# Mutational analysis of a minibinder against an HNH nuclease domain-containing protein

The target is an HNH nuclease domain-containing protein, possibly a single domain of it, and the binder is a helical minibinder of 69 residues.

Target sequence: MILLNELLNNDYFKGYGMTNDGEIFSFKCQKSDGKSFYYYISETPQYKLKTKYDERGYITVKIKQRTLFIHRLVAIAFIPNTDNKPQVNHINGIKDDNRIENLEWVTNRENREHAIKNNLLDNIPYGVGQYDLEGNLINVFDTCKEALEHLNIKGSSGNIGRCIKGKRKTAYGYIWKSI

Starting binder: SSEELLEEAVDIIKTSKPNKETLEKLFVIYLELYKEDISLYREFIKELAKNENFYDAFLEYLREKIRSQ

Computed backbone of the complex, before any changes:
């Protein structure tokens, strides 16, 4: 459990912690002395805070009156920022995929360049499925280039890419879809 | 090379247990791959995540190293 007041160097976040998976917990307990109620901070997490998506698709958590981005908390905890870059980018463009390997510190310029690159490159989010003409899945590849190499024929992986984009029905005798 | 660093890291993960020595070696490789080759950095983390005990130990080590900076 990572204490948020230590992670953020801010006592405002006392009584809250984060797991390695980016889940946020409160450590606050309610106690009564018979006259009034008051809160104390337990040594153990008491309950998990709910998250919300913001309007852009980022996962957020609210602590008191402040909204925090889970991807930023994960990056602060686990990704060195020696160049003091201001933003955290999702490398695969999937804004709720807050795994450490999918996050990087970027400048505003680098973030815009990454977004443009993703829009200009035809993104195949997971893999390339090879189907026969009856629709049965035959093979799965990481890239169109790998699929072409498997076929062991002269050609362009761009023809497979066009099938995935819906611009062609078939290439090299197969149906191709992203998985 | 970055590919040699990844091969070394995978070997450590597969043949060793998480301890101060192995975690430090992985941390040095982590920093180099993040800096030099984001694709191999991502593969390193994916390989590490296949071993939950090593992954959790490395994340704890990594946090302490970043915090101490």
């Amino acid at each position: 459990m990572i204490l948020l007041n230590e992670l953020l160097n801010n006592d405002y976040f006392k009584g809250y912690g984060m797991t390695n998976d980016g889940e946020i917990f409160s450590f606050k307990c309610q106690k009564s002395d018979g006259k009034s109620f008051y809160y104390y901070i337990s040594e153990t997490p008491q309950y998990k805070l709910k998250t919300k998506y913001d309007e852009r698709g980022y996962i957020t958590v609210k602590i008191k009156q402040r909204t925090l981005f889970i991807h930023r908390l994960v990056a602060i905890a686990f990704i060195p920022n020696t160049d003091n870059k201001p933003q955290v980018n999702h490398i695969n463009g999937i804004k709720d995929d807050n795994r450490i390997e999918n996050l990087e510190w970027v400048t505003n310029r680098e973030n815009r360049e990454h977004a443009i690159k993703n829009n200009l490159l035809d993104n195949i989010p997971y893999g390339v499925g090879q189907y026969d003409l009856e629709g049965n899945l035959i093979n799965v590849f990481d890239t169109c280039k790998e699929a072409l190499e498997h076929l062991n024929i002269k050609g362009s992986s761009g023809n497979i890419g066009r099938c995935i984009k819906g611009k062609r029905k078939t290439a090299y005798g197969y149906i191709w879809k992203s998985i | 090379s970055s590919e040699e660093l990844l091969e070394e890291a995978v070997d450590i993960i597969k043949t060793s247990k998480p301890n101060k020595e192995t975690l430090e070696k992985l941390f040095v490789i982590y920093l180099e791959l993040y800096k030099e080759d984001i694709s191999l950095y991502r593969e390193f983390i994916k390989e590490l995540a296949k071993n939950e005990n090593f992954y959790d130990a490395f994340l704890e080590y990594l946090r302490e190293k970043i915090r101490s900076q």

The target site combines nonpolar side chains, including Ile2, Phe78, Ile79, Pro80 and Ile100, with polar ones such as Glu6, Asn20, Glu101 and Glu104. The binder meets it with helices 2, 3 and 4. All structures and binding changes described here are computed, not measured. Each variant is compared with the parent, the best design up to that point.

## F54L, L59M and I66L

Together, F54L, L59M and I66L leave predicted binding about unchanged, and the parent stays. Binder position 54 has no steady contact before or after. On helix 4, Met59 takes over the leucine's contacts with target Asn20, Phe78 and Ile100, while Leu66 covers Phe78, Ile79 and Pro80 as isoleucine does. These sites seem to accept similarly sized hydrophobic side chains.

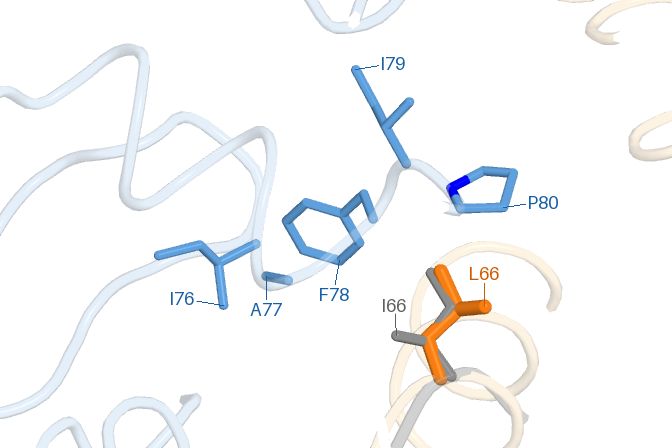
I66L beside target Phe78, Ile79 and Pro80, with the old side chain gray, the new one orange and target residues blue. Dashes in these pictures mark polar contacts in a single prediction; the description keeps to bonds found in a majority of the models.

## Y30W, L31V and Y34R

The Y30W, L31V and Y34R variant is a far poorer predicted binder, with no reliable placement, and is discarded. In the parent's helix 2, Tyr30 and Tyr34 hydrogen-bond to the backbone of target Phe78 and Trp105, respectively, and Leu31 rests on Pro80. Losing both tyrosine hydroxyls and shortening the leucine may undo this edge of the interface.

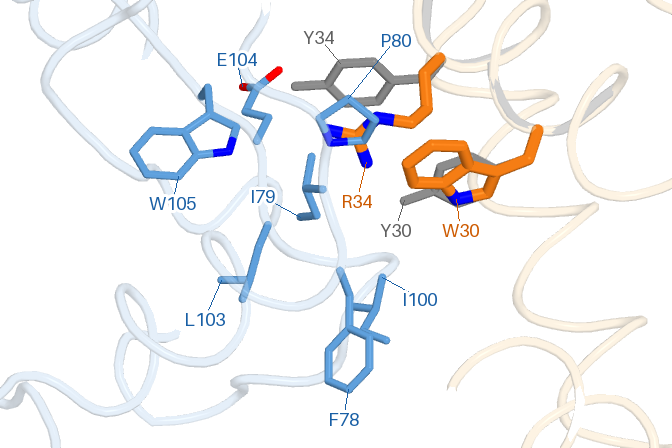
Y34R and Y30W overlaid on the parent's pose, near target Phe78, Ile79, Pro80 and Trp105.

## L31K and Y55F

L31K with Y55F is predicted to destabilize the complex, leaving its arrangement uncertain, so neither is kept. Lysine puts a charge where binder Leu31 meets the nonpolar ring of target Pro80, a plausible penalty. Binder Tyr55 only grazes Ile100, although the loss of its hydroxyl may also matter.

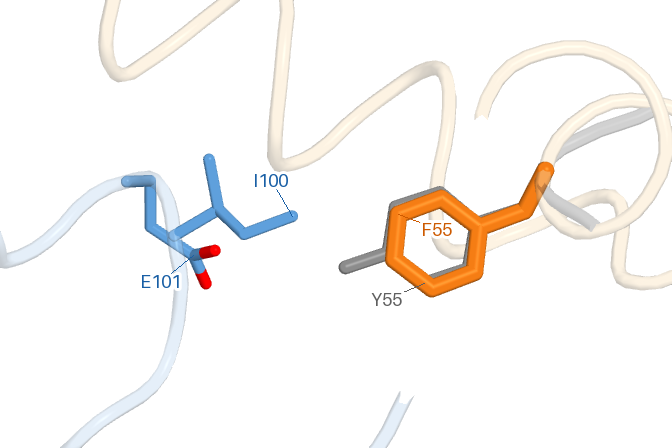
Y55F overlaid on the parent's pose, near target Ile100 and Glu101.

## Y41F, I45V and L59P

Combining Y41F, I45V and L59P gives a far poorer predicted binder that cannot be placed reliably, and the parent is retained. On helix 3, the parent's Tyr41 makes only marginal contact, while Ile45 lies against target Glu101. Proline is the likeliest cause, since it can distort helix 4 and replaces a leucine spanning target Asn20, Phe78 and Ile100.

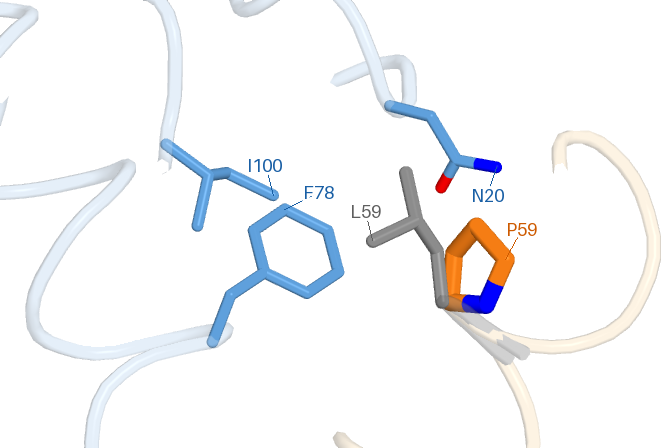
L59P overlaid on the parent's pose, near target Asn20, Phe78 and Ile100.

## Y34E, I38P and Y41S

Y34E, I38P and Y41S are predicted to destabilize the complex greatly, yielding no dependable pose, and are dropped. The binder gives up two aromatic rings, including the one against target Ile79, and the isoleucine touching Ile91. Glutamate near target Glu104 may be repelled, and proline may disturb helix 3.

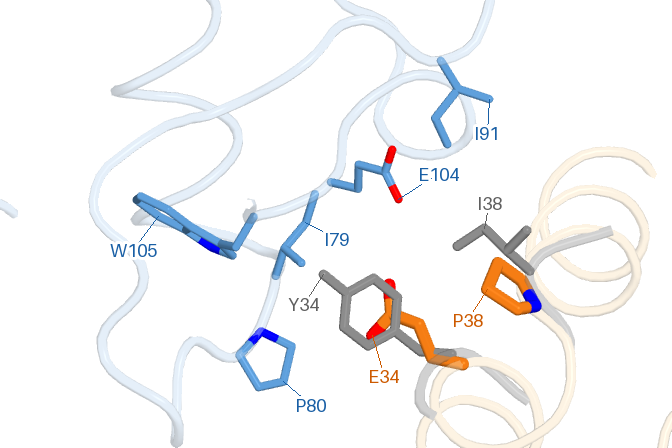
Y34E and I38P overlaid on the parent's pose, near target Ile79, Ile91, Glu104 and Trp105.

## I38R, I45M and R67K

With I38R, I45M and R67K, the design is a better predicted binder and becomes the parent. Binder position 38 trades nonpolar contact with target Ile91 for a salt bridge to Glu104. The longer Met45 reaches Ile100 as well as Glu101, and Lys67 preserves the salt bridge to Glu6. Charge pairing and wider packing could both help, offsetting a few contacts lost elsewhere.

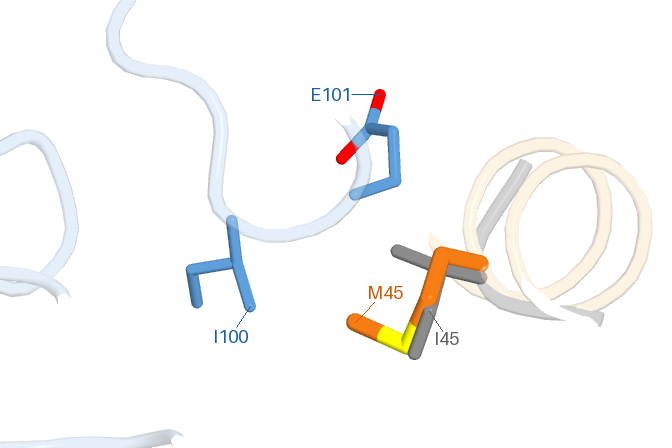
I45M beside target Ile100 and Glu101.

## L59M and R63F

The pair L59M and R63F makes a poorer predicted binder and is set aside. Binder Met59 keeps the leucine's partners. Arg63 touches target Ile2 and Ala77 and hydrogen-bonds to the Ala77 backbone; phenylalanine forfeits that bond but adds Leu7 and Phe78. Binder Tyr34 also loses Glu104. These mixed changes do not clearly explain the decline.

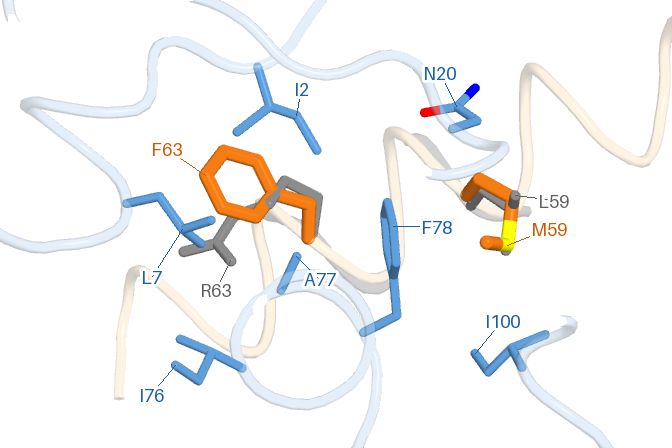
R63F and L59M near target Ile2, Leu7, Asn20, Ala77, Phe78 and Ile100.

## L62V and R63F

Pairing L62V with R63F has little effect on predicted stability, so the parent stands. The smaller binder Val62 still reaches target Phe78, and Phe63 again exchanges a hydrogen bond for broader nonpolar contact. Binder Asp56 gains a hydrogen bond to target Asn20. Gains and losses may roughly cancel.

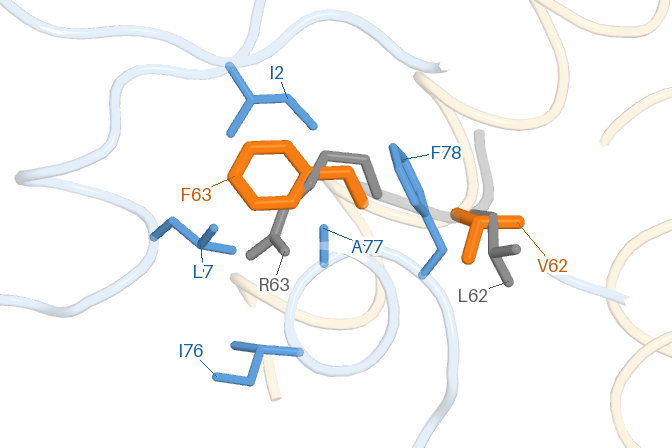
R63F and L62V beside target Ile2, Leu7, Ala77 and Phe78.

## Y34H, R38M and L62I

A far poorer predicted binder results from Y34H, R38M and L62I; it has no trustworthy pose and is not retained. Methionine cannot form the binder's salt bridge to target Glu104, and histidine may be too short to replace Tyr34 against Ile79 and the Trp105 backbone. Isoleucine also alters the shape facing Phe78.

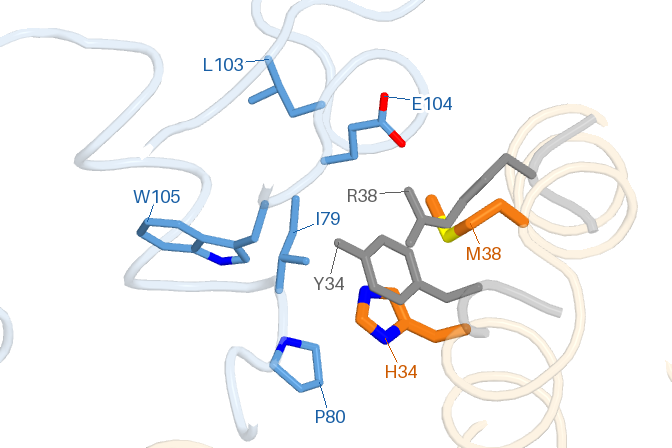
Y34H and R38M overlaid on the parent's pose, near target Ile79, Glu104 and Trp105.

## P18H, S39A and A49K

P18H, S39A and A49K are predicted to stabilize the complex, and all three carry forward. None of the original binder residues contacts the target steadily. Afterward only Lys49 does, extending from helix 3 to form a salt bridge with target Glu101. This is the most direct explanation, though the other mutations could affect the binder's fold.

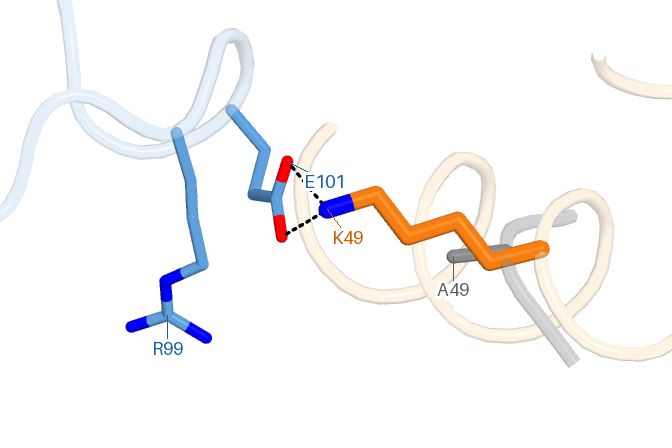
A49K near target Arg99 and Glu101.

## Y41F and R63F

The variant carrying Y41F and R63F is a better predicted binder and replaces the parent. Binder Phe41 keeps the tyrosine's contact with target Glu101. Phe63 settles against Ile2, Leu7 and Ala77, and binder Asp56 bonds to Asn20, although Tyr34 loses Glu104 and Trp105. A ring plausibly suits this nonpolar patch, but R63F has now accompanied a loss, a tie and a gain, so any benefit appears to depend on context.

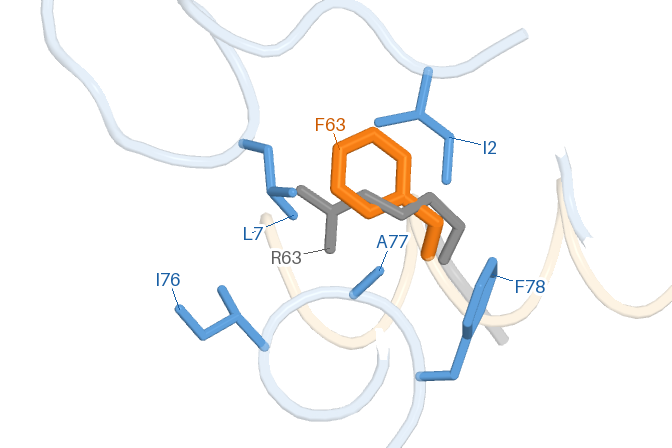
R63F beside target Ile2, Leu7 and Ala77.

## L6I, T22L and L59M

Predicted binding is essentially unaltered by L6I, T22L and L59M, which are not adopted. Binder positions 6 and 22 make no steady target contact. Met59 retains target Asn20 and Phe78, but it and Met45 lose Ile100, which binder Phe41 picks up. The packing seems mainly to be redistributed.

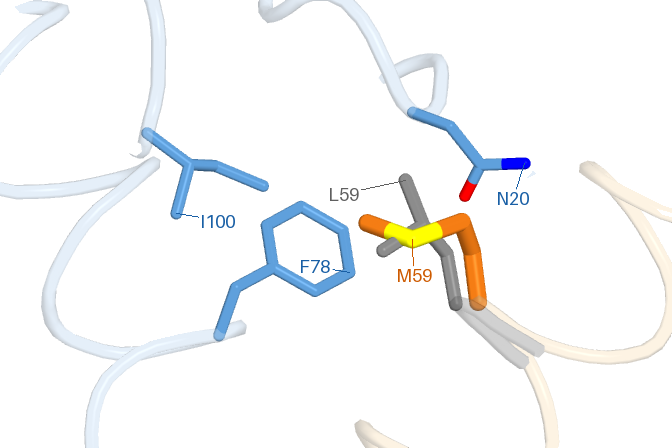
L59M near target Asn20, Phe78 and Ile100.

## R38H, R42Q and I66W

R38H, R42Q and I66W are predicted to destabilize the complex severely, and the parent remains. Binder His38 loses the Glu104 salt bridge and touches target Ile91 instead. Both it and Gln42 bond to the Glu101 backbone, but two positive charges have left an acidic surface. Bulky Trp66 bonds to the Ala77 backbone while losing Ile79. The new hydrogen bonds apparently cannot compensate.

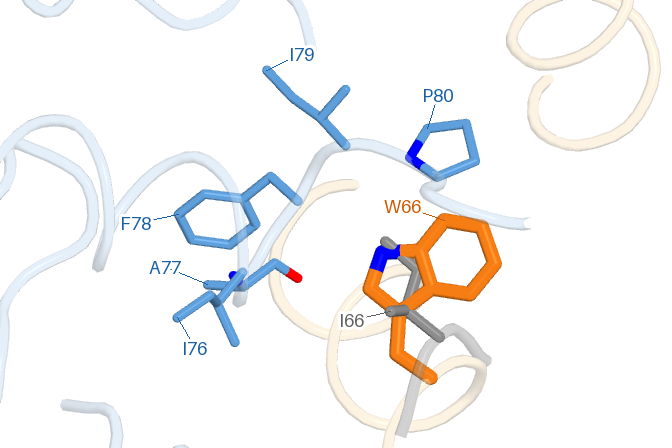
I66W beside target Ala77, Phe78, Ile79 and Pro80.

## Y30K, R42I and F63Y

Introducing Y30K, R42I and F63Y produces a far poorer predicted binder of uncertain placement, which is discarded. The binder loses the tyrosine bonded to the backbone of target Phe78 and the arginine beside Glu101, and gains a hydroxyl near nonpolar Ile2, Leu7 and Ala77. Any of these could be responsible.

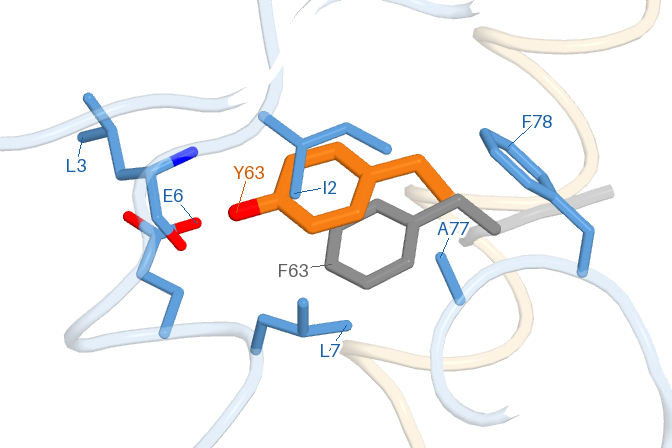
F63Y overlaid on the parent's pose, near target Ile2, Leu7 and Ala77.

## K20E, L59M and E60M

K20E, L59M and E60M together are predicted to stabilize the complex and are kept. Binder position 20 has no steady contact either way, while Met60 newly brushes target Met1 and Ile2. Met59 again holds Asn20 and Phe78 as Ile100 passes to binder Phe41. Binder Tyr34 and Arg38 gain bonds to the backbone of Leu103 and Glu101, respectively. Since L59M accompanies no earlier gain, its companions may matter, but the contacts do not settle this.

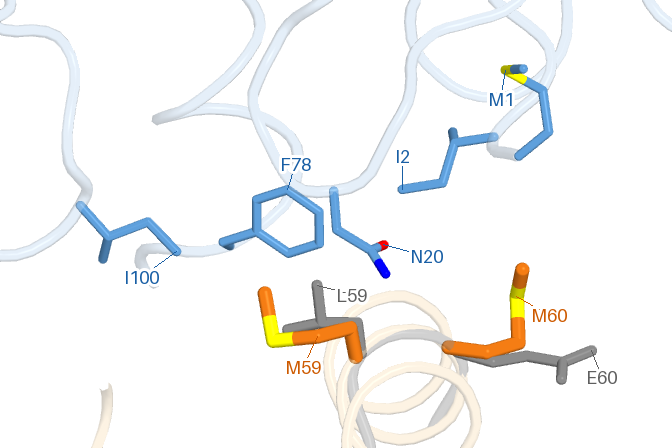
L59M and E60M near target Met1, Ile2, Asn20 and Phe78, with the parent overlaid on the new pose.

## The resulting design

This last variant is the best overall, a far better predicted binder than the starting design, with a confidently modelled interface.

Final binder: SSEELLEEAVDIIKTSKHNEETLEKLFVIYLELYKEDRALFREFMKELKKNENFYDAFMMYLFEKIKSQ

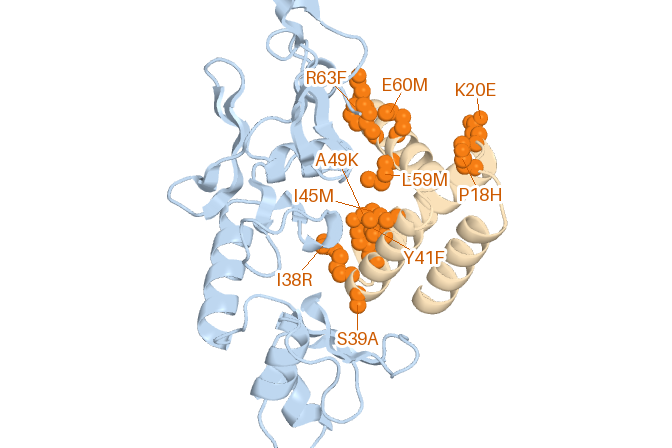
The final complex, with the target pale blue, the binder pale orange and side chains that differ from the start as orange spheres.

## What the predictions favor

The predictions favor a hydrophobic face over target Phe78, Ile79 and Pro80, supplied by medium-sized aliphatic side chains at binder positions 31, 59, 62 and 66. In the final design, binder Phe41 covers target Ile100, and Phe63 covers Ile2, Leu7 and Ala77. Tyrosines at binder positions 30 and 34 reach the target backbone, and every variant replacing either is a far poorer predicted binder. Binder Tyr55 and Asp56 add hydrogen bonds to target Asp21 and Asn20, respectively.

Near target Glu101 and Glu104, the predictions favor long, positive side chains at binder positions 38, 42 and perhaps 49, although the earlier salt bridges are not among the final model's main contacts. They argue against proline in the interface helices, charge at binder position 31 and tryptophan at 66. Because every variant combines mutations, each of these preferences remains an inference.